Engineer: This site mixes greasy side chains with charges of both signs across helices and loops, so a binder has to cover hydrocarbon without stranding polar groups. The target is a DUF4422 domain-containing protein from Acetobacter, and the binder is a nanobody.

Target sequence: MSLKIYVAGHKKFSPPFDATYVPIIGGMSGYEEKGEVTDFIGDDTGDNISHLNNIFCELTVQYWIWKNDHTSDYVGLNHYRRFFQKKENGTNLFYKYIEGVKVVCEGNEIAAGDDFDFSNVDMIVPVKHHAEPVLQQYARFHVLEDMFLISEQIKKIQPDYVSACDFYFNHCNYFHHTNMIVAKKELFDEYSSWLFSLLMPLAEDKFFVNYDKLQMRVMGFLSERLLSVWILKNRKNLAIEERSYVQIKEL

Starting nanobody: QVQLQESGGGLVQAGGSLRLSCATSTHLSSNYSVAWFRQAPGKEREFVAVLYLQVDITDYANSVKNRFTISRDNAKNTVYLQMNSLKPEDTAVYYCAAVSIRKRATDVESYDNWGQGTQVTVSS

Folding the sequences together gives this model.
């Protein structure tokens, strides 16, 4: 069965030597001269939101996959420096922090295409990143109102998720970092449809117009918490695997 | 912008305690955060503690964690900063301020108006 893992970047990089990994430039429509971003495909074709990359970040690639990949049985979204690890026996891997990112031991391999076995798995997501309670952690690094805005969107547009959202906000101390996912195409599309049903109307509200450059990435920050909400609601009906990932040094 | 009045500063020996008060003339809605900042002579104003009124959550600068506690008394429209185990490096003018939850409460740039503050001096 066909699997494509799109590797979202914003500049030239060296993707893994495995045909499963497809490099793609997020925000390609904002480039006046494409020579800086090489021969990689962009998220600026077909039905796309490439022009919103400054607030959606890698989610513009997620949108592109949802709307434009009609041939893959399985799809994934990775960051150009973060890749799921080859699955090994058990959970006895050691972790290091590099530049504030939790990274598995030196020497562990990036998963090859055939290391993704979906015979008993519907979706692969990163292991939980444990931190402070959800609202406290968000408020420490971002603008707390963002979380109340998305909670109101869930009440209006996705009311079946209100209980999961309330539980997550009040009782959890983790999130699924990095917006990485590998899944059956149909499930990737269901999740993406759900996610963008919440985020697209919120983006049109323009509540972020006075945010600084970092906080303008608000849709990416919210997506990392919304994935956790979605998993909480759906995991009884789905086989969801949490997998370790590695960060590649950029040299 | 909501006006806040700081009080409770003074001179205290190292290892001592003080409680600062931050009073409003009107009830603050839950859409505000209340934060304490401090400024030592010749230094930039820095974040100390925050209370997020809507969710009753607190957070602190690393330099004051486990020594300072922010709290509120809704009946008196007052937010407090309890400062324990004080050190000479805590000597500063302390400011309280409120800002909409639409802004990041821990950033000094989120605040347009500052009061006169209250002086805390910690002697060895």
């Amino acid at each position: 069965m066909s699997l494509k893992i799109y590797v979202a970047g914003h500049k030239k990089f060296s993707p893994p030597f495995d045909a499963t990994y497809v490099p793609i430039i997020g925000g390609m429509s904002g480039y006046e001269e494409k020579g800086e971003v090489t021969d990689f495909i962009g998220d600026d074709t077909g039905d796309n939101i490439s022009h919103l990359n400054n607030i959606f970040c890698e989610l513009t690639v997620q949108y592109w996959i949802w709307k434009n990949d009609h041939t893959s049985d399985y799809v994934g979204l990775n960051h150009y420096r973060r890749f799921f690890q080859k699955k090994e026996n058990g959970t006895n891997l050691f972790y290091k922090y590099i530049e504030g990112v939790k990274v598995v031991c030196e020497g562990n391999e990036i998963a090859a295409g055939d290391d993704f076995d979906f015979s008993n798995v519907d979706m692969i997501v990163p292991v939980k990143h444990h931190a402070e309670p959800v609202l406290q952690q968000y408020a420490r690094f971002h603008v707390l109102e963002d979380m109340f805005l998305i909670s109101e969107q869930i009440k209006k547009i996705q009311p079946d998720y209100v209980s999961a959202c309330d539980f997550y906000f009040n009782h959890c101390n983790y999130f699924h970092h990095t917006n990485m996912i590998v899944a059956k195409k149909e499930l990737f599309d269901e999740y993406s449809s759900w996610l963008f049903s919440l985020l697209m109307p919120l983006a049109e509200d323009k509540f972020f117009v006075n945010y600084d450059k970092l906080q303008m990435r608000v849709m990416g920050f919210l997506s990392e918490r919304l994935l956790s909400v979605w998993i909480l609601k759906n995991r009884k009906n789905l086989a969801i695997e949490e997998r370790s990932y590695v960060q590649i040094k950029e040299l | 912008q909501v006006q806040l009045q700081e009080s409770g500063g003074g001179l205290v020996q190292a290892g001592g305690s003080l409680r600062l008060s931050c009073a409003t003339s009107t009830h603050l809605s839950s859409n505000y955060s209340v934060a304490w900042f401090r400024q030592a002579p010749g230094k930039e104003r820095e974040f100390v503690a925050v209370l997020y009124l809507q969710v009753d959550i607190t957070d602190y600068a690393n330099s004051v964690k486990n020594r300072f506690t922010i709290s509120r008394d809704n009946a008196k429209n007052t937010v407090y900063l309890q400062m324990n185990s004080l050190k000479p490096e805590d000597t500063a003018v302390y400011y309280c301020a409120a800002v909409s939850i639409r802004k990041r409460a821990t950033d000094v740039e989120s605040y347009d108006n500052w009061g006169q503050g209250t002086q805390v001096t910690v002697s060895s």

Analyst: Every structure and binding effect here is a computer prediction rather than a measurement. Numbering runs sequentially along each chain, with no antibody scheme.

Engineer: What does R102F do, in the binder's CDR3 loop?

Analyst: The start has no reliable docking position, so Arg102 has no known partner. The mutant is expected to be a weaker binder. It doesn't settle either, leaving no contacts to explain why.

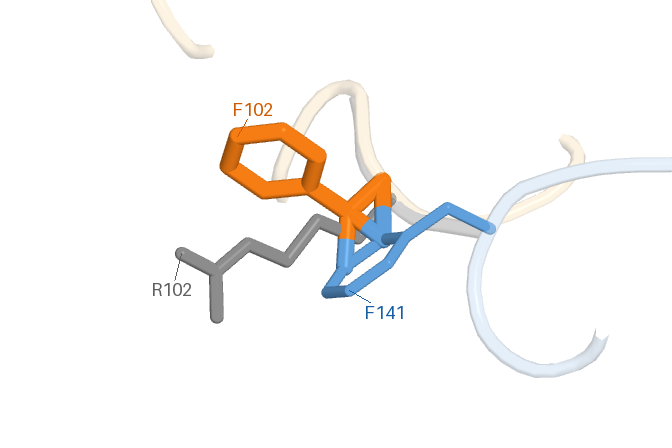
R102F near target Phe141, with the old binder overlaid on the new pose (old side chain gray, new orange, target residues blue). Only one of the repeated predictions is pictured each time, with dashes for its possible hydrogen bonds; the description keeps to bonds found in a majority of the models.

Engineer: And R102M, a flexible chain instead of a ring?

Analyst: Replacing the same unplaced arginine again gives what is expected to be a weaker binder. The docking remains uncertain, and we keep the start.

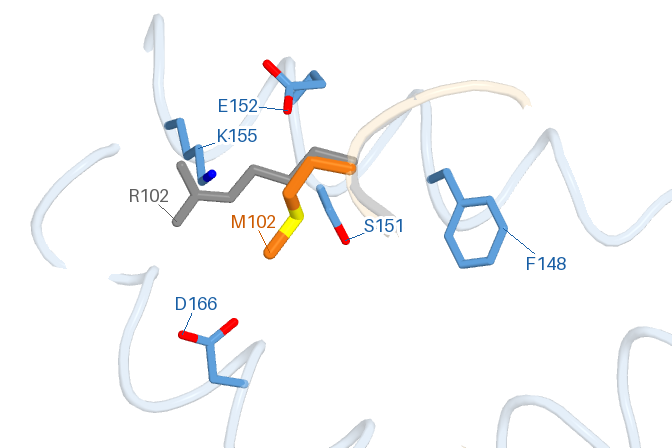
R102M, with the old binder overlaid on the new pose, near target Phe148, Ser151 and Glu152.

Engineer: What about Q54R in CDR2?

Analyst: Gln54 has no assignable contacts either. This mutant is expected to be a stronger binder and becomes the best design so far. A defined pose appears, with Arg54 against target Phe148. Arginine's long, flat-ended side chain may suit that aromatic face.

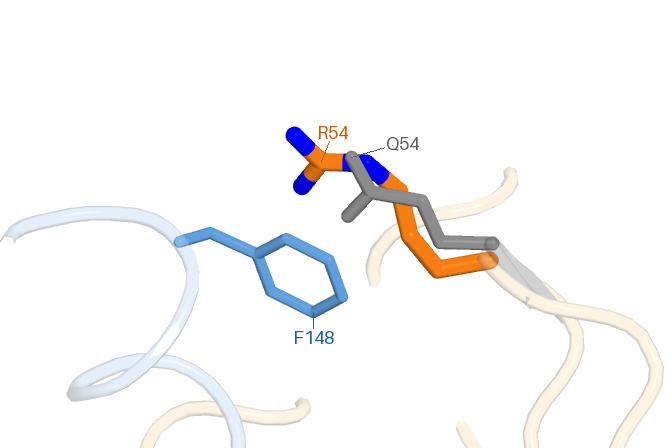
Q54R beside target Phe148.

Engineer: Building on that, R104Y in CDR3?

Analyst: Arg104 hydrogen-bonds to the target backbone at Arg140 and Phe141, and lies against Phe141, His142, Val143 and Gln215. With tyrosine, a much weaker binder is expected. The pose becomes unreliable, suggesting that this design leans on the arginine's contacts.

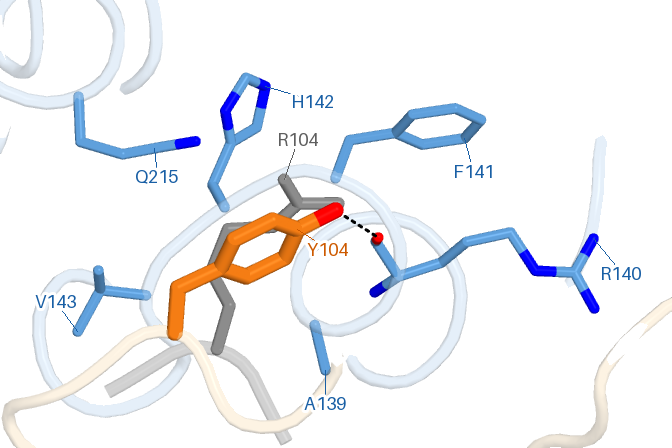
R104Y among target Arg140, Phe141, His142, Val143 and Gln215.

Engineer: Would R54F pair one ring with another?

Analyst: It replaces the arginine resting on target Phe148, and the result is expected to be a far weaker binder. No dependable pose survives. Perhaps a rigid ring fits poorly where a flexible chain can adjust.

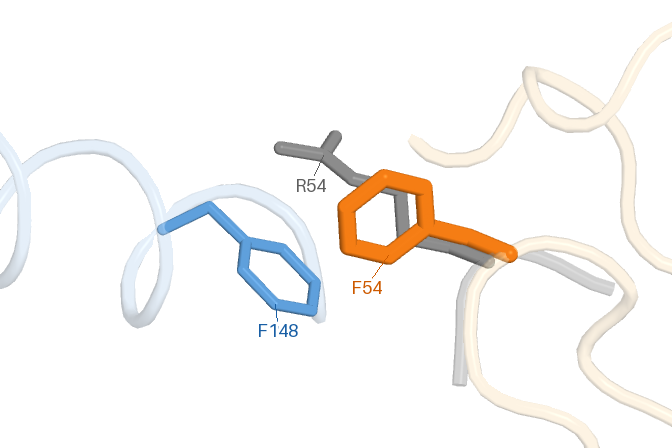
R54F overlaid on the earlier design's pose, beside target Phe148.

Engineer: How does T106R fare?

Analyst: The binder's Thr106, in CDR3, hydrogen-bonds to the backbone of target Arg140. The mutant is expected to be a stronger binder, so it is now the best design so far. Arg106 lies against Arg140 despite their shared positive charge. Arginines can stack, which may outweigh the repulsion and the lost hydrogen bond.

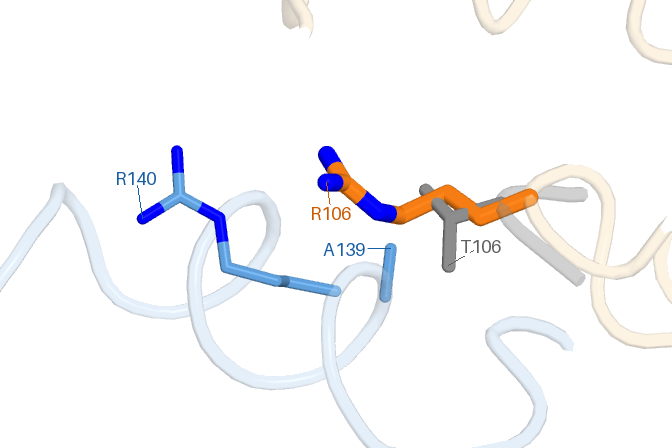
T106R beside target Ala139 and Arg140.

Engineer: Y52F removes only a hydroxyl. What happens?

Analyst: Tyr52, in CDR2, sits on target Ala139 and Leu144. Without the hydroxyl, the nanobody is expected to be a much weaker binder. Phe52 touches the same residues, but the binder's Arg104 loses contact with target Val143. The hydroxyl may help position the loops, though these contacts hardly explain so large a drop.

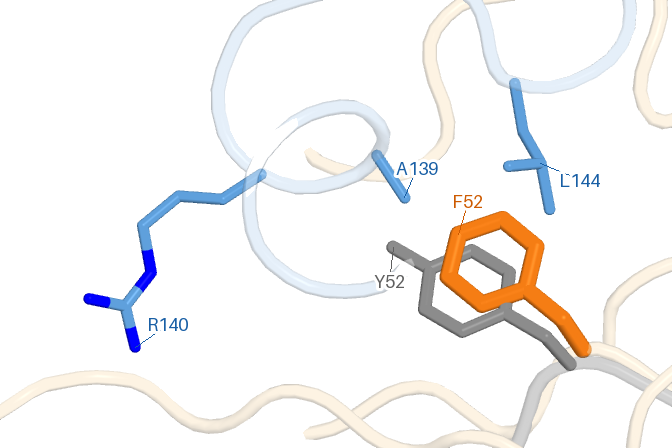
Y52F with target Ala139, Arg140 and Leu144.

Engineer: What about R54M, I57V, R102F and R104N together?

Analyst: Beforehand, Arg54 meets target Phe148, Ile57 meets Gln136, Arg102 forms a salt bridge with Glu145, and Arg104 grips the stretch around Phe141. A far weaker binder is expected from this combination. It has no trustworthy pose, and no single change can take the blame.

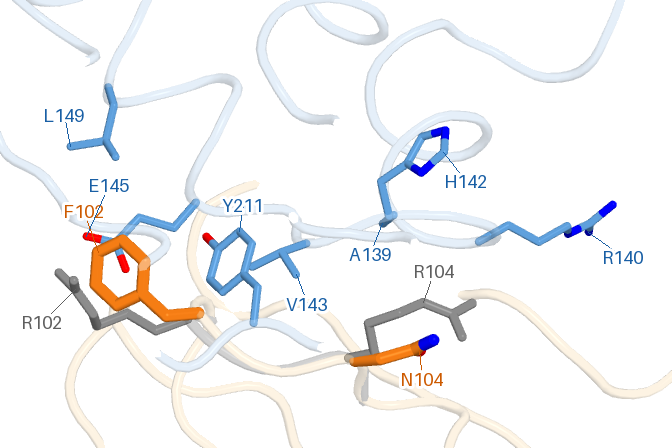
R104N and R102F overlaid on the earlier design's pose, near target Arg140, His142, Val143 and Glu145.

Engineer: And R54G, removing that side chain entirely?

Analyst: This gives up arginine's contact with target Phe148, yet the mutant is expected to be about as strong a binder. Gly54 has no lasting partner, while the binder's Ile57 reaches target Leu135 and its Asp107 approaches the similarly negative Asp212. The new Ile57 contact may compensate. Arg54 stays, though it appears dispensable here.

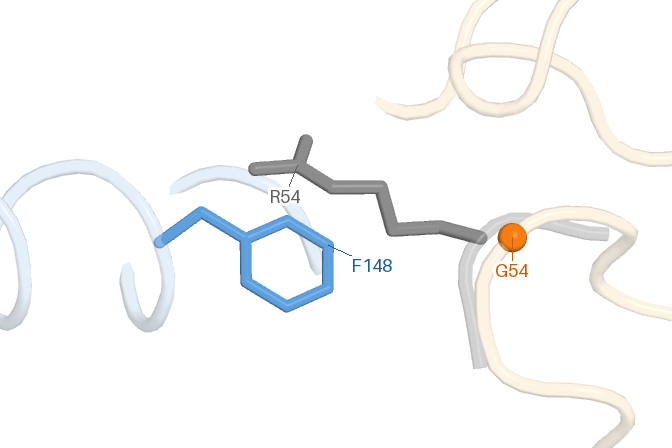
R54G beside target Phe148.

Engineer: R104K keeps the charge. How does it compare?

Analyst: Arg104 bonds to the backbone of target Arg140 and Phe141 and touches neighboring residues. Lysine is expected to make a weaker binder. It keeps the Phe141 hydrogen bond and touches Phe141 and His142, but loses Arg140, Val143 and Gln215. A broad side chain probably matters more than charge alone.

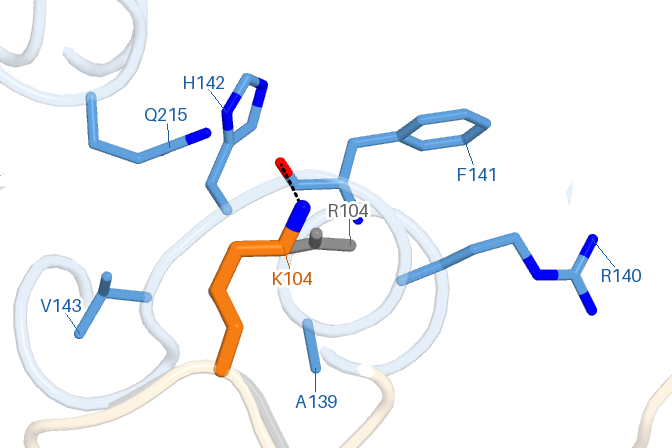
R104K among target Arg140, Phe141, His142, Val143 and Gln215.

Engineer: What comes of I57L, I101V, R102S and R104N together?

Analyst: The binder's Ile101 lies against target Leu144, Glu145 and Phe148, with a backbone-to-backbone hydrogen bond to Glu145. Ile57 touches target Gln136, Arg102 pairs with Glu145, and Arg104 holds the Phe141 region. This mutant is expected to be a much weaker binder. Its docking is uncertain, possibly because several CDR3 side chains shrink at once.

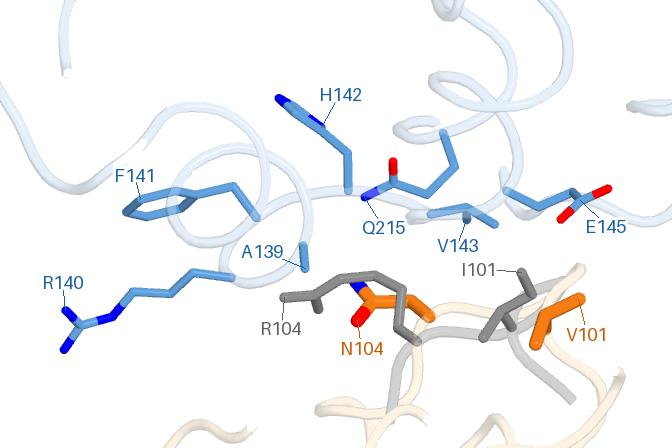
R104N and I101V near target Arg140, Phe141, His142 and Glu145.

Engineer: Does the charge reversal D112K matter?

Analyst: Asp112, in CDR3, has no persistent contact with the target. Even so, the mutant is expected to be a stronger binder and takes over as the best design so far. Lys112 has no steady partner either, but the binder's Ile57 gains target Leu135. The effect is presumably indirect, perhaps through loop shape or overall charge.

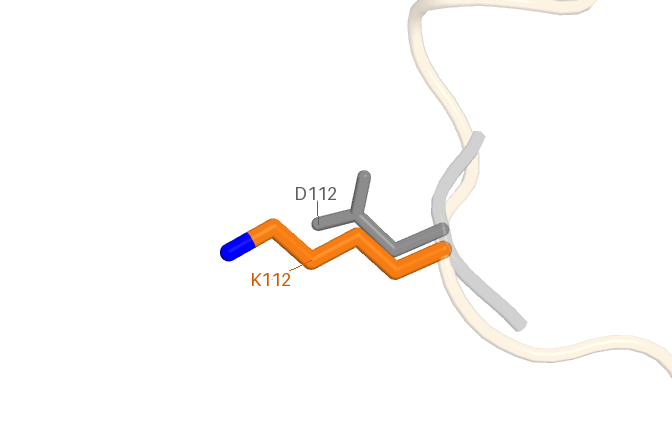
D112K, with no target residue near enough to draw.

Engineer: And K103Q?

Analyst: The binder's Lys103 only grazes target Val143. Neither a stronger nor a weaker binder is expected. Gln103 grazes it too, and the binder's Arg104 adds a hydrogen bond to the backbone of target Ala139. The position seems peripheral, and lysine stays.

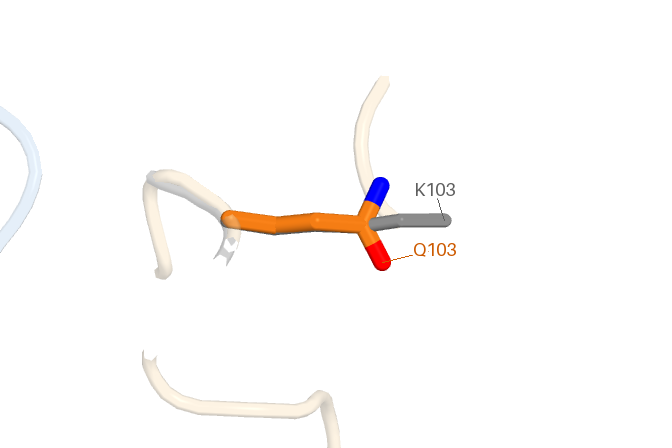
K103Q, with no target residue near enough to draw.

Engineer: What does R102I do?

Analyst: Arg102 rests against target Glu145 and forms a salt bridge with it. With isoleucine, we expect a far weaker binder. The pose is no longer reliable. A greasy side chain probably makes a poor neighbor for that carboxylate, consistent with the phenylalanine and methionine mutants.

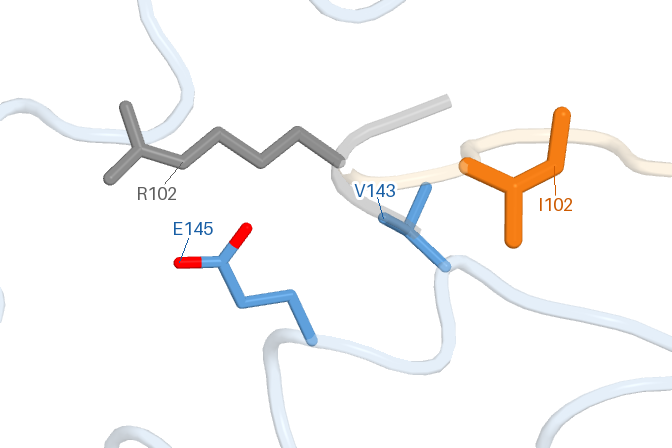
R102I overlaid on the earlier design's pose, near target Val143 and Glu145.

Engineer: How about R106G?

Analyst: Arg106 lies on target Arg140, positive beside positive. Removing it is expected to give a much weaker binder. Gly106 holds no stable contact, so the lost surface, or glycine's extra flexibility, apparently costs more than relieving the repulsion saves.

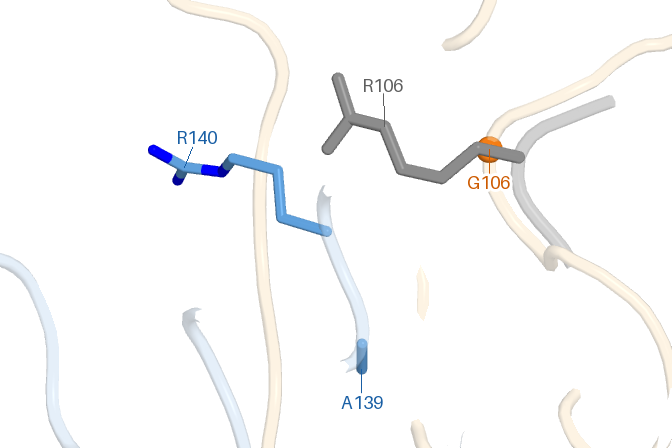
R106G beside target Ala139 and Arg140.

Engineer: What does Y52F do now that Lys112 is present?

Analyst: Tyr52 still covers target Ala139 and Leu144, and the mutant is expected to be a weaker binder. Phe52 keeps those contacts, but the binder's Arg104 loses a backbone hydrogen bond to target His142. The binder's Asp59 gains target Arg140, and its Asp107 nears Asp212. Both phenylalanine mutants disturb Arg104, hinting that a polar ring at position 52 helps organize the interface.

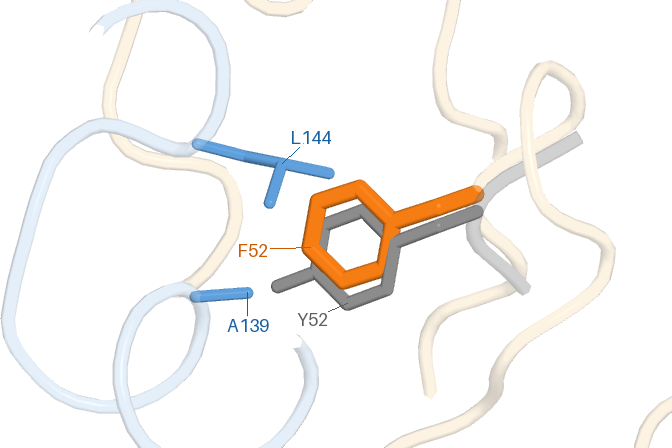
Y52F with target Ala139 and Leu144.

Engineer: And Y52H, R102N, K103Q and R104Y together?

Analyst: Tyr52 sits on target Ala139 and Leu144, Arg102 pairs with Glu145, and Lys103 brushes Val143. Arg104 bonds to the target backbone from Arg140 to His142, also touching Val143 and Gln215. The combination is expected to be a stronger binder and becomes the best design so far.

His52 and Gln103 keep their predecessors' contacts, and Asn102 touches target Glu145 without a salt bridge. Tyr104 hydrogen-bonds to the backbone of target Arg140 and lies against Arg140, Phe141, His142 and Gln215. The binder's Asp59 gains target Arg140, while its Asp107 nears Asp212. R104Y alone fares badly in an earlier background, so its surroundings probably matter, but no single change can be credited.

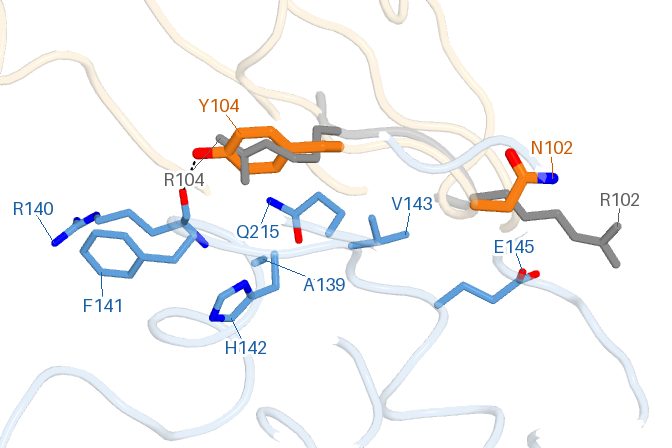
R104Y and R102N near target Arg140, Phe141, His142, Glu145 and Gln215.

Engineer: Which design is best overall?

Analyst: That one, carrying Y52H, Q54R, R102N, K103Q, R104Y, T106R and D112K. It has a well-defined predicted interface and is expected to be a far stronger binder than the start.

Final nanobody: QVQLQESGGGLVQAGGSLRLSCATSTHLSSNYSVAWFRQAPGKEREFVAVLHLRVDITDYANSVKNRFTISRDNAKNTVYLQMNSLKPEDTAVYYCAAVSINQYARDVESYKNWGQGTQVTVSS

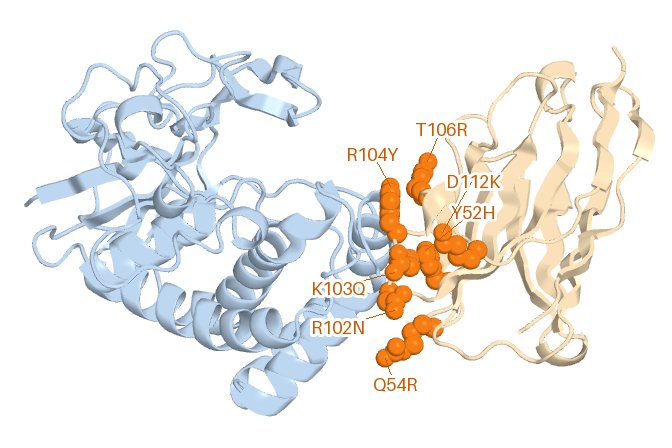
The whole final complex, target pale blue and binder pale orange, with side chains that differ from the start as orange spheres.

Engineer: So what does this target want from a binder?

Analyst: The predictions favor nonpolar contact along its helical surface. The binder's Ile101 covers target Leu144, Glu145 and Phe148, Val55 and Arg54 also meet Phe148, and Ile57 covers Leu135 and Gln136. Polar links accompany them: backbone hydrogen bonds from the binder's Ile101 to target Glu145 and from Thr58 to Gln136, and a salt bridge from Asp59 to Arg140.

Binder position 104 favors a broad hydrogen-bonding side chain against target Arg140 to His142: arginine, or tyrosine in suitable company. Position 52 favors a polar ring, 102 a polar residue beside target Glu145, and 106 arginine, despite the like charge nearby. Lysine is favored at 112, apparently indirectly.

The predictions argue against greasy residues at binder position 102, phenylalanine at 52 or 54, lysine at 104 and glycine at 106.